Designing a nanobody against Campylobacter hominis RimM

The site on ribosome maturation factor RimM from Campylobacter hominis posed a problem of mixed chemistry: aromatic and aliphatic side chains lay among acidic ones, many of them on loops. A binder had to cover nonpolar surface without stripping water from charged groups and leaving them unpaired.

Target sequence, possibly a single domain: MLKDDMLEVALLGKTIGLKGAIKLHNRSDFPSQFKKGAKFYLTDGEILEILSFNKTNFVAVFKNYENIECAAKLTNKILYQSKEITKKTCKLGKDEFFYFEILGLEVFENEEKLGKVADIFEAGNFVFEIATDEKLIKKGFPKIFYLPYTDHFIDKISIEEGKIFSRFGFEILQNS

Starting nanobody (VHH): QLQLVETGGGLVKPGGSLRLSCVVSGFDFEFSYSAWVRQAPGKELEWVSSIYPRDGRIYYEDSVKGRFTISTDNAKNTLYLQMSSLKPEDTAVYYCARNPYRRQMIRKPHWGQGTQVTVSS

Predicted starting complex, target first:
């Protein structure tokens, strides 16, 4: 359907009052995207447009759902946004990256490819699960190793180059 | 703006108890992961306990099992660490970490200022 290109950004809750107000439970790192005129997708592909949004209590009114009877149909629906629109409209701070742009990046240390990011886990820090490069596997290194997202292990992440530059990754491989 | 505030630390004798709290202010975030970590003077950060609120998984570092209890109060957006049978080796600054549900962005952990726990005779 729309699943592979879409990010879940909100869950719609209970109606509030008689004029179509409905609770929006934020599920996005980018709550500023919820504003008048913003458009989001339902699972079936219907597009909802925000007519008003209260940033303090996260209450929205959607176009064509401006009464309690209509808005009640939206309760428990999930709002989605495309990765493309998210990249264009949601701003990242320093040392922040979109999750979906980190997956598959190539990891290099001292000009040698260590592998690719296969997944990301949370264990105090974000931790990159690296699928070890085939040349290293043939030398007897493990098929997978874990690289914490810290200043100690990560020198630079370059989305533009498609690369992560690591430190001390070989030591992790040797001790895995 | 997301803010994490740890409270509840203090000076306590061995065998005593403390309850740490971590309050989130700003947004009504659903968190996929919450944790307590600690740092003793001159030592690295050590993981203490984690909770995954959606499925109820709870994990403890071996040295605190049976003595510490992690919990949440979603109505107050608060994470707790109930500490009992405290030992001098539990002396540290305790920090909470919480991560939002649905991983749209990654970043280095957002830590509060921490709360000091001192266990001494």
């Amino acid at each position: 359907m729309l699943k592979d290109d879409m990010l879940e950004v909100a869950l719609l809750g209970k109606t509030i009052g008689l004029k179509g107000a409905i609770k929006l439970h934020n599920r996005s790192d980018f709550p500023s995207q919820f504003k008048k005129g913003a458009k989001f997708y339902l699972t079936d592909g219907e597009i909802l447009e925000i007519l008003s949004f209260n940033k303090t209590n996260f209450v929205a009114v959607f176009k064509n759902y401006e009464n309690i009877e209509c808005a009640a149909k939206l309760t428990n629906k999930i709002l989605y946004q495309s990765k493309e629109i998210t990249k264009k409209t949601c701003k990242l701070g320093k040392d922040e990256f979109f999750y979906f742009e980190i997956l598959g990046l190539e990891v290099f240390e001292n000009e040698e490819k260590l592998g690719k990011v296969a997944d990301i886990f949370e264990a105090g820090n974000f931790v990159f699960e690296i699928a070890t490069d085939e040349k290293l596997i043939k030398k007897g290194f493990p098929k997978i190793f874990y690289l914490p997202y810290t200043d100690h292990f990560i020198d630079k992440i370059s989305i533009e180059e498609g690369k992560i530059f690591s430190r001390f990754g070989f030591e992790i491989l040797q001790n895995s | 703006q997301l803010q994490l505030v740890e409270t509840g630390g203090g000076l306590v004798k061995p065998g005593g108890s403390l309850r740490l709290s971590c309050v989130v202010s700003g947004f009504d975030f659903e968190f996929s992961y919450s944790a307590w970590v600690r740092q003793a003077p001159g030592k690295e950060l050590e993981w203490v306990s984690s909770i995954y609120p959606r499925d109820g998984r709870i994990y403890y570092e071996d040295s605190v099992k049976g003595r510490f209890t992690i919990s949440t109060d979603n109505a107050k957006n608060t994470l707790y660490l109930q500490m009992s049978s405290l030992k001098p080796e539990d002396t540290a600054v305790y920090y909470c970490a919480r991560n939002p549900y649905r991983r749209q962005m990654i970043r280095k952990p957002h830590w509060g200022q921490g709360t000091q726990v001192t266990v001494s005779s």

All structures and outcomes here reflect how a structure prediction model saw the interface, and none came from an experiment. At each step a script made several swaps in the incumbent, the best design so far. Residues are numbered sequentially along each chain, not by an antibody scheme. Swaps always refer to the binder, and target residues are marked as such.

1. R103V + I106M changed CDR3 of the starting design, which had no reliable placement on the target and so no contacts to assign. The variant fared just as poorly in silico. Removing a charge and exchanging one nonpolar side chain for another produced no defined interface, and the start remained the incumbent.

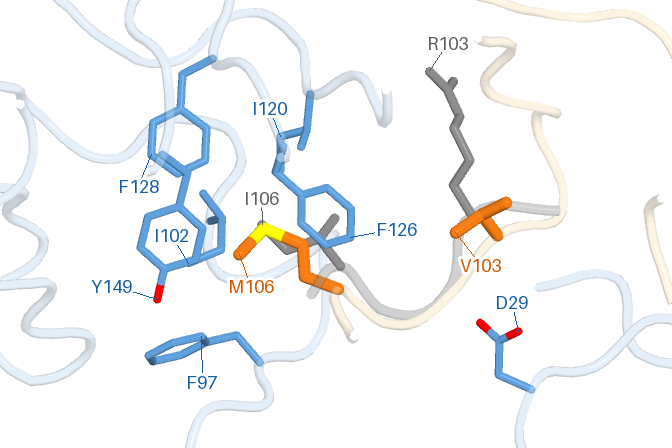
R103V + I106M with target D29, F97, I120 and F126; old side chains are gray, new ones orange and target residues blue. Dashes in these pictures mark polar contacts in a single prediction; the text goes by what most predictions agree on, which may be fewer bonds.

2. Y33R + R103F + K108V added a positive charge to CDR1 and replaced two in CDR3 with hydrophobic groups, again at positions without known partners. The result was level with the start and was dropped. The model still could not place the binder with confidence.

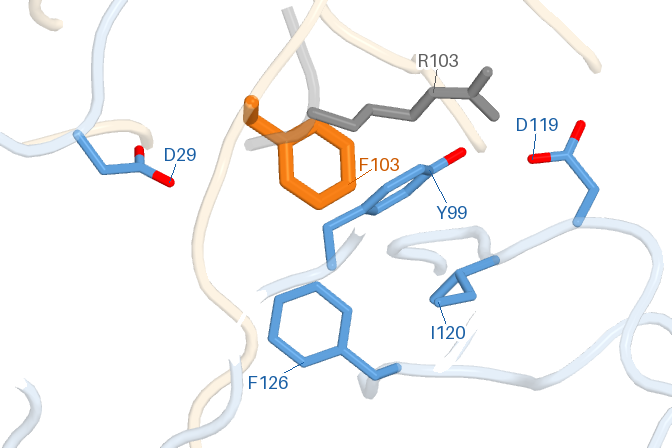
R103F with target D29, Y99, I120 and F126.

3. N99L + Y101R + Q104Y + P109L altered CDR3 of the still unplaced binder. This design outperformed the start in silico by a wide margin and became the incumbent. Binder Y104 packed against target L7, S28, D29, F30, F98 and Y99, with hydrogen bonds to target D29 and a main-chain pairing with target Y99. Binder L99 rested on target E122 and F126, binder L109 met target N125, and binder R101 found no lasting partner. The tyrosine looked like an anchor, and losing the proline may have freed the loop, but no single swap could be credited.

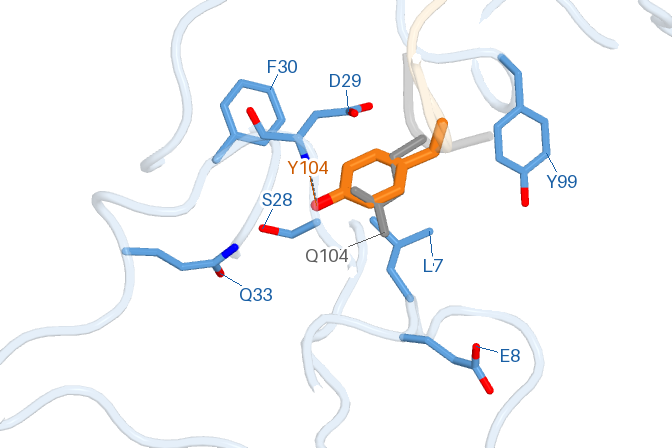
Q104Y with target L7, S28, D29, F30 and Y99.

4. S32K + R102K + Y104R + K108N replaced that tyrosine and its fellow contacts S32, R102 and K108. Binder S32 had hydrogen-bonded to target E122, R102 had leaned on target D29, and K108 had formed salt bridges with target D95 and D151. The variant badly underperformed in silico and was discarded. No dependable placement remained, plausibly because arginine suited the partly nonpolar tyrosine site poorly and asparagine could not supply the lysine's charge.

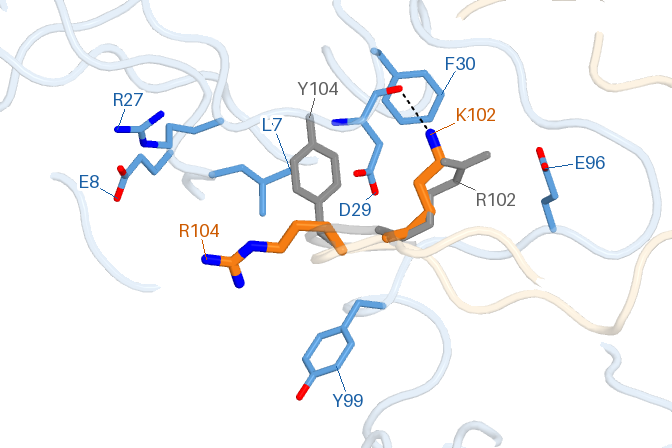
Y104R + R102K with target L7, D29, F30, E96 and Y99.

5. Y104E + M105Y + L109Q changed the tyrosine, the leucine beside target N125, and M105, which had lain against target D29, F30, L92 and E96. It fell far below the incumbent, and its binding mode became uncertain. A glutamate near target D29 may have been repelled, and a ring at binder position 105 may have been too bulky.

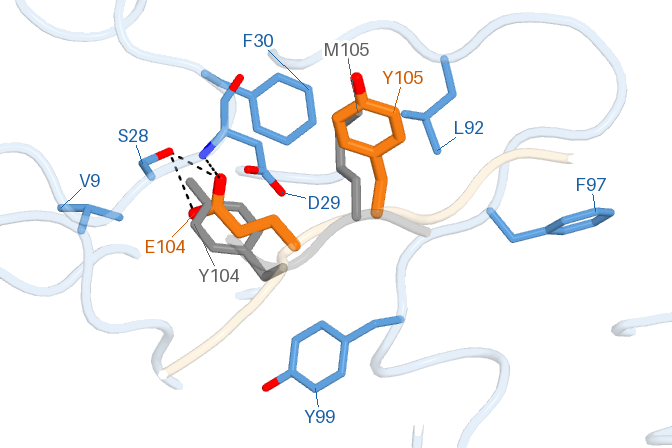
Y104E + M105Y with target D29, F30, L92 and Y99.

6. Y104K + R107I put lysine at the tyrosine's site by target L7 and F30 and removed an arginine that had been salt-bridged to target E96. The pair underperformed heavily in silico, so the incumbent stayed. No trustworthy contacts were left to inspect. Loss of the ring's packing was a likely cause, though the two swaps were not separated.

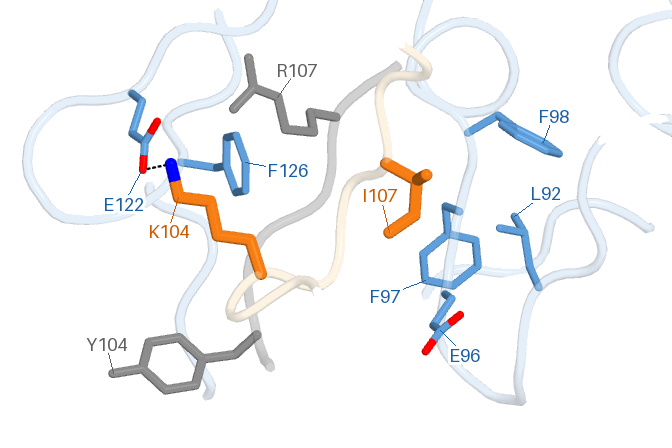
Y104K + R107I with target L92, E96, F97 and F126, the old binder overlaid on the new pose.

7. L99M + I106M + L109N replaced branched nonpolar residues. Binder I106 had paired its backbone with target F97 and packed among target F97, Y99, I102, I120, F126 and F128, while the leucines had touched target E122, F126 and N125. The design did far worse and was rejected. The model no longer settled on an interface, suggesting that flexible methionines and a polar asparagine together could not reproduce that packing.

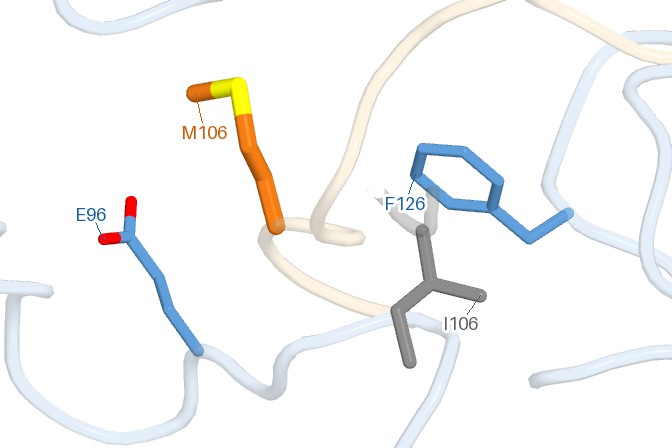
I106M with target E96 and F126, the old binder overlaid on the new pose.

8. M105V + R107S shortened the methionine lying on target D29, F30, L92 and E96, along with the arginine paired with target E96. It strongly outperformed the incumbent in silico, and both swaps were carried forward. Binder V105 kept the methionine's partners, while S107 only grazed the target. Binder R102 now formed salt bridges with target D29 and E96. Binder Y104 gained a hydrogen bond to the backbone of target E8, but lost one to the backbone of target D29 and its packing on target F98. The smaller side chains may have let the loop reseat, with R102 taking over the charge pairing.

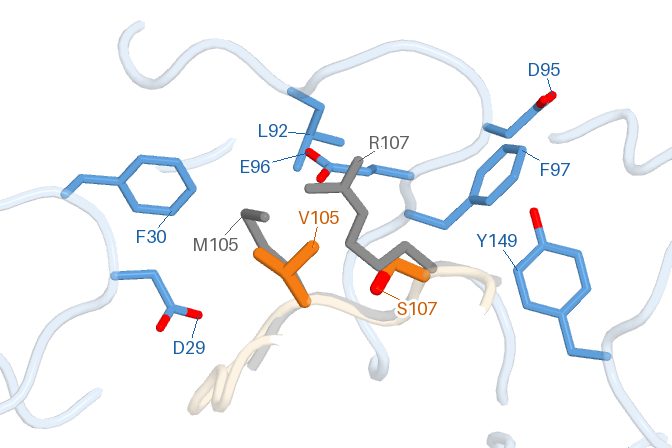
M105V + R107S with target D29, F30, L92 and E96.

9. D28T + Y52D + D55N + R101D involved mostly peripheral residues. Binder Y52 had hydrogen-bonded to the backbone of target G124, R101 had brushed target D29, and the two aspartates had no stable partners. The variant roughly matched the incumbent and was not adopted. The bond to target G124 vanished and binder D101 sat near the like-charged target E122, while contacts around binder R103 and Y104 shifted. The swapped positions apparently contributed little on balance.

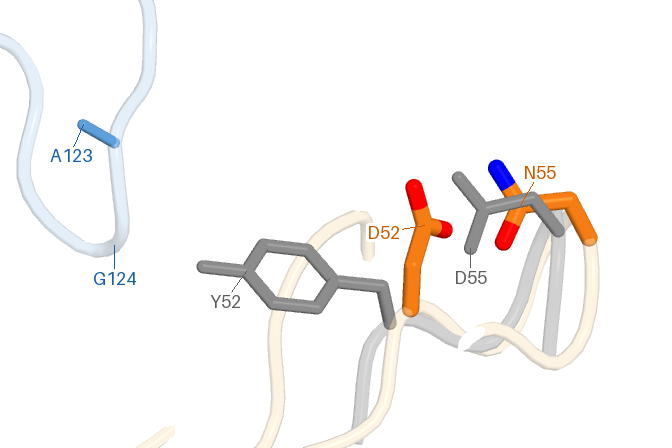
Y52D + D55N with target A123 and G124.

10. E30S + Y52N + P53E changed CDR1 and CDR2 residues of which only Y52, bonded to target G124, had made steady contact. The design slightly outperformed the incumbent in silico and replaced it. None of the new side chains engaged the target consistently, but binder R54 gained a salt bridge with target E122. The small benefit was probably indirect, perhaps through a change in the shape of CDR2.

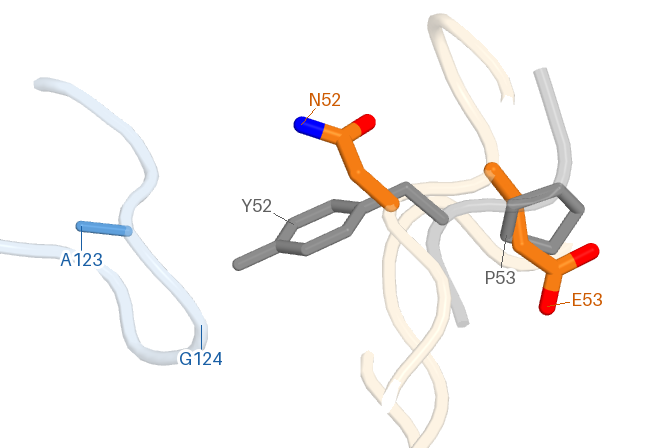
Y52N + P53E with target A123 and G124.

11. R54Y + K108R altered the arginine paired with target E122 and the lysine that had lain on target Y149 while bridging target D95 and D151. It underperformed slightly in silico and was set aside. Binder Y54 packed against target E122 and hydrogen-bonded to it, and R108 kept the salt bridge to target D151 but not to target D95. Reduced charge pairing could explain the modest cost.

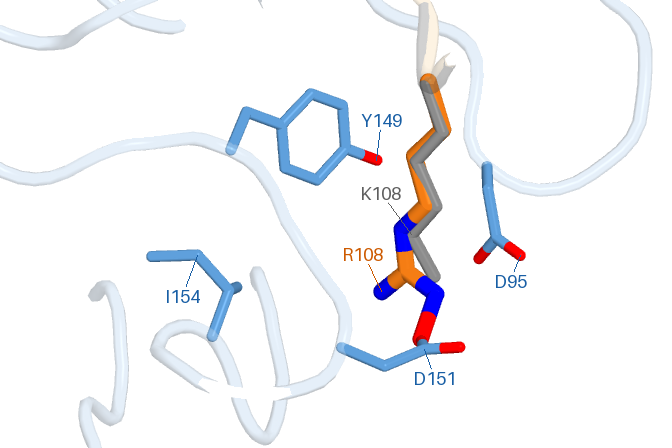
K108R with target D95, Y149 and D151.

12. Y104G + S107T + K108R removed the ring packed on target L7, S28, D29, F30 and Y99, enlarged the lightly engaged serine, and exchanged the lysine between target D95 and D151. This variant trailed the incumbent by a long way. Binder G104 retained only the main-chain bond to target Y99, and binder R103 and V105 lost their backbone bonds to target D29. Binder T107 bonded to target E96 and R108 held both salt bridges, so the missing ring was the likeliest cause. It seemed to have organized its neighbors as well.

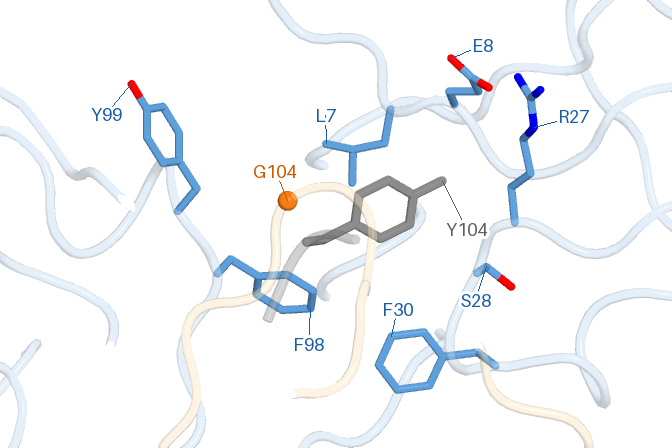
Y104G with target L7, E8, R27, F30 and Y99.

13. R54H + R102H + R103N + I106Y replaced the arginines that had met target E122, target D29 and E96, and target R27, respectively. It also enlarged the isoleucine seated among target Y99, I120, F126, F128 and Y149. The design underperformed sharply in silico and was dropped. Binder H54 and N103 made hydrogen bonds, but the salt bridges of positions 54 and 102 were gone, and Y106 lacked the packing on target F128 and Y149. Lost charge and poorer nonpolar fit may both have mattered.

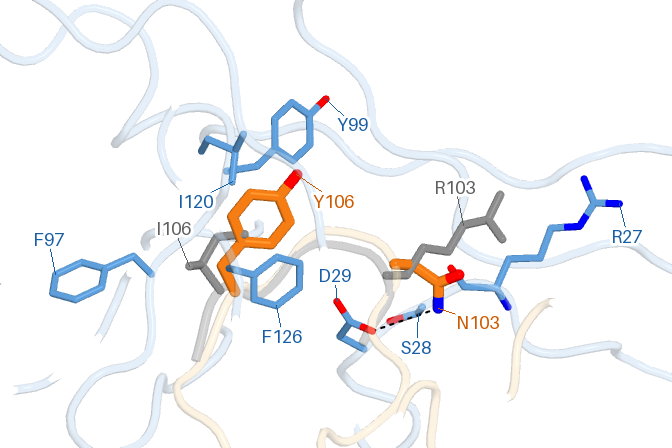
I106Y + R103N with target R27, D29, Y99, I120 and F126.

14. E53P + V105A restored proline at a position with no steady contact and trimmed the valine on target D29, F30, L92 and E96. It plainly underperformed in silico, leaving the incumbent in place. Binder A105 only skimmed the surface, R54 lost its salt bridge to target E122, and R102 lost the one to target D29. Alanine was probably too small. The change at R54 also fitted the idea that binder position 53 influenced its neighbor's reach.

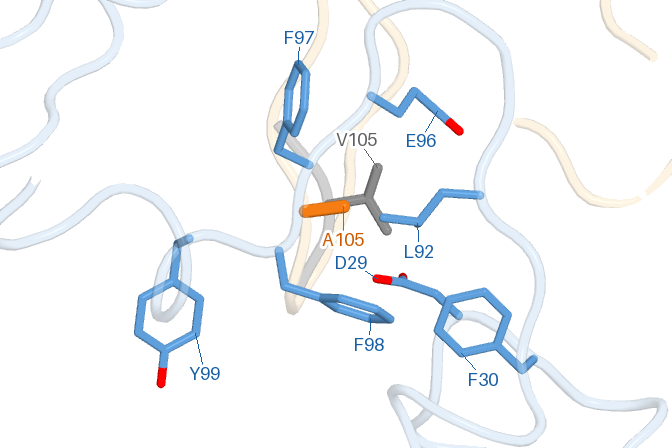
V105A with target D29, F30, L92 and E96.

15. Y104V + L109Y replaced the tyrosine, which had also hydrogen-bonded to the backbone of target E8 and R27, and a leucine in glancing contact with target G124 and N125. The variant did worse and was not kept. Binder V104 preserved its main-chain bonds and packed on target L7, F98 and Y99, but lost the hydroxyl's bonds and the packing on target S28, D29 and F30. Binder Y109 bonded to the backbone of target G124, while binder S32 and L99 let go of target E122. Valine appeared to be only a partial substitute for the ring.

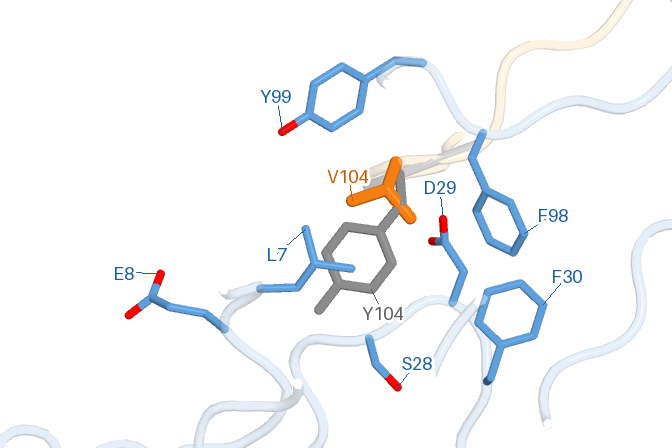
Y104V with target L7, F30, F98 and Y99.

16. S32E + Y104W + V105N changed the serine bonded to target E122 and both residues packed on target D29 and F30. It underperformed greatly in silico and was rejected, with no credible placement remaining. Glutamate may have repelled target E122, tryptophan was larger than tyrosine and lacked its hydroxyl, and asparagine brought polarity to a partly nonpolar spot. Any of these could have contributed.

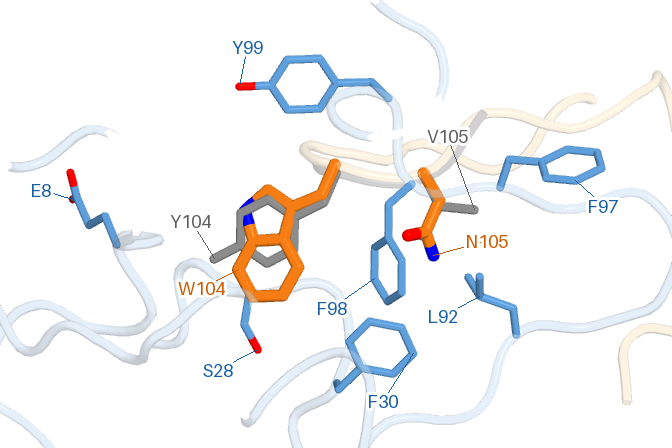
Y104W + V105N with target E8, F30, L92 and Y99.

17. Y33S + Y104M + L109H removed one ring from target G124 and another from the site by target L7 and F30, and replaced the leucine at the edge of target N125. The result was far poorer, and the incumbent stood. The complex was too uncertain for its contacts to explain why. Methionine offered hydrophobicity without a flat ring or hydroxyl, which may not have been enough.

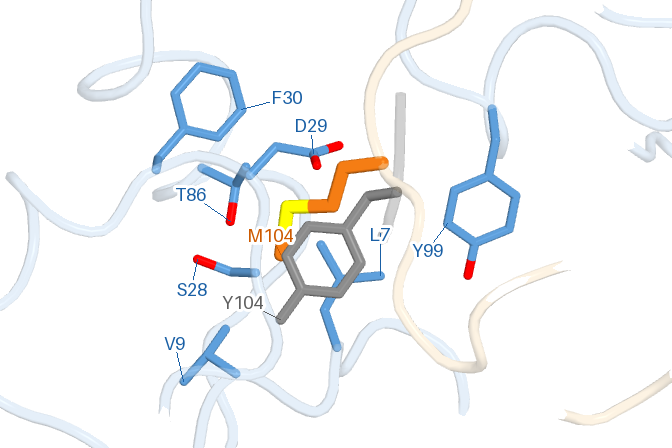
Y104M with target L7, V9, D29, F30 and Y99.

18. L99N + Y104Q + S107R restored starting residues in place of the leucine on target E122 and F126, the extensively packed tyrosine, and the serine near target E96. The design underperformed in silico by a large margin and was discarded. Like the start, it could not be placed reliably, consistent with these positions having contributed to the gains in steps 3 and 8.

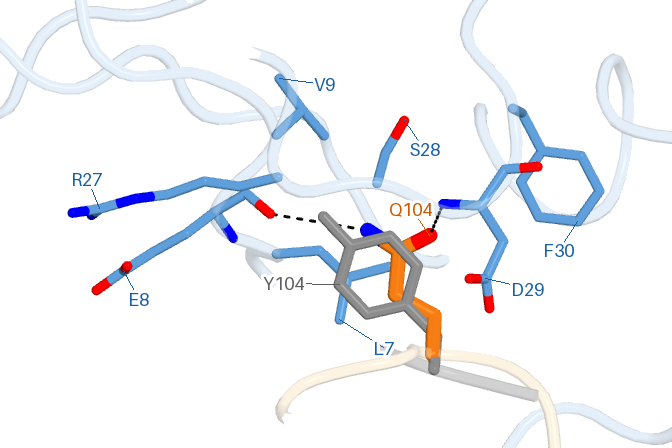
Y104Q with target L7, E8, R27, D29 and F30.

The best design overall came from step 10 and far outperformed the start in silico, with a confidently predicted interface. It carried E30S + Y52N + P53E + N99L + Y101R + Q104Y + M105V + R107S + P109L.

Final sequence: QLQLVETGGGLVKPGGSLRLSCVVSGFDFSFSYSAWVRQAPGKELEWVSSINERDGRIYYEDSVKGRFTISTDNAKNTLYLQMSSLKPEDTAVYYCARLPRRRYVISKLHWGQGTQVTVSS

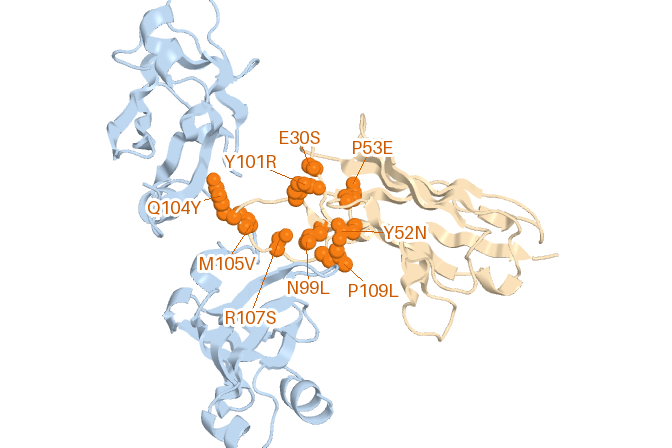
The final complex, with the target pale blue, the binder pale orange and side chains that differ from the start shown as orange spheres.

The predictions favored an interface carried by binder positions 104 to 106, whose backbone hydrogen-bonded to target D29, F97 and Y99. They favored tyrosine at 104, with its ring against target L7, F30 and Y99 and its hydroxyl reaching the target backbone. Compact, branched side chains suited the next positions: valine at 105 beside target F30 and L92, and isoleucine at 106 among target I120, F126 and F128. Binder L99 extended that packing onto target F126.

Around this core, the predictions favored positive charges facing the acids: binder R102 with target D29 and E96, binder K108 with target D95 and D151, and binder R54 with target E122, which also hydrogen-bonded to the small binder S32. Serine sufficed at binder position 107, and positions 28, 52, 55 and 101 appeared tolerant. The predictions disfavored designs that replaced binder Y104 or I106, put alanine, asparagine or tyrosine at 105, or gave up the positive charge at 54, 102 or 108. Because swaps always came in groups, each single-position preference remained an inference.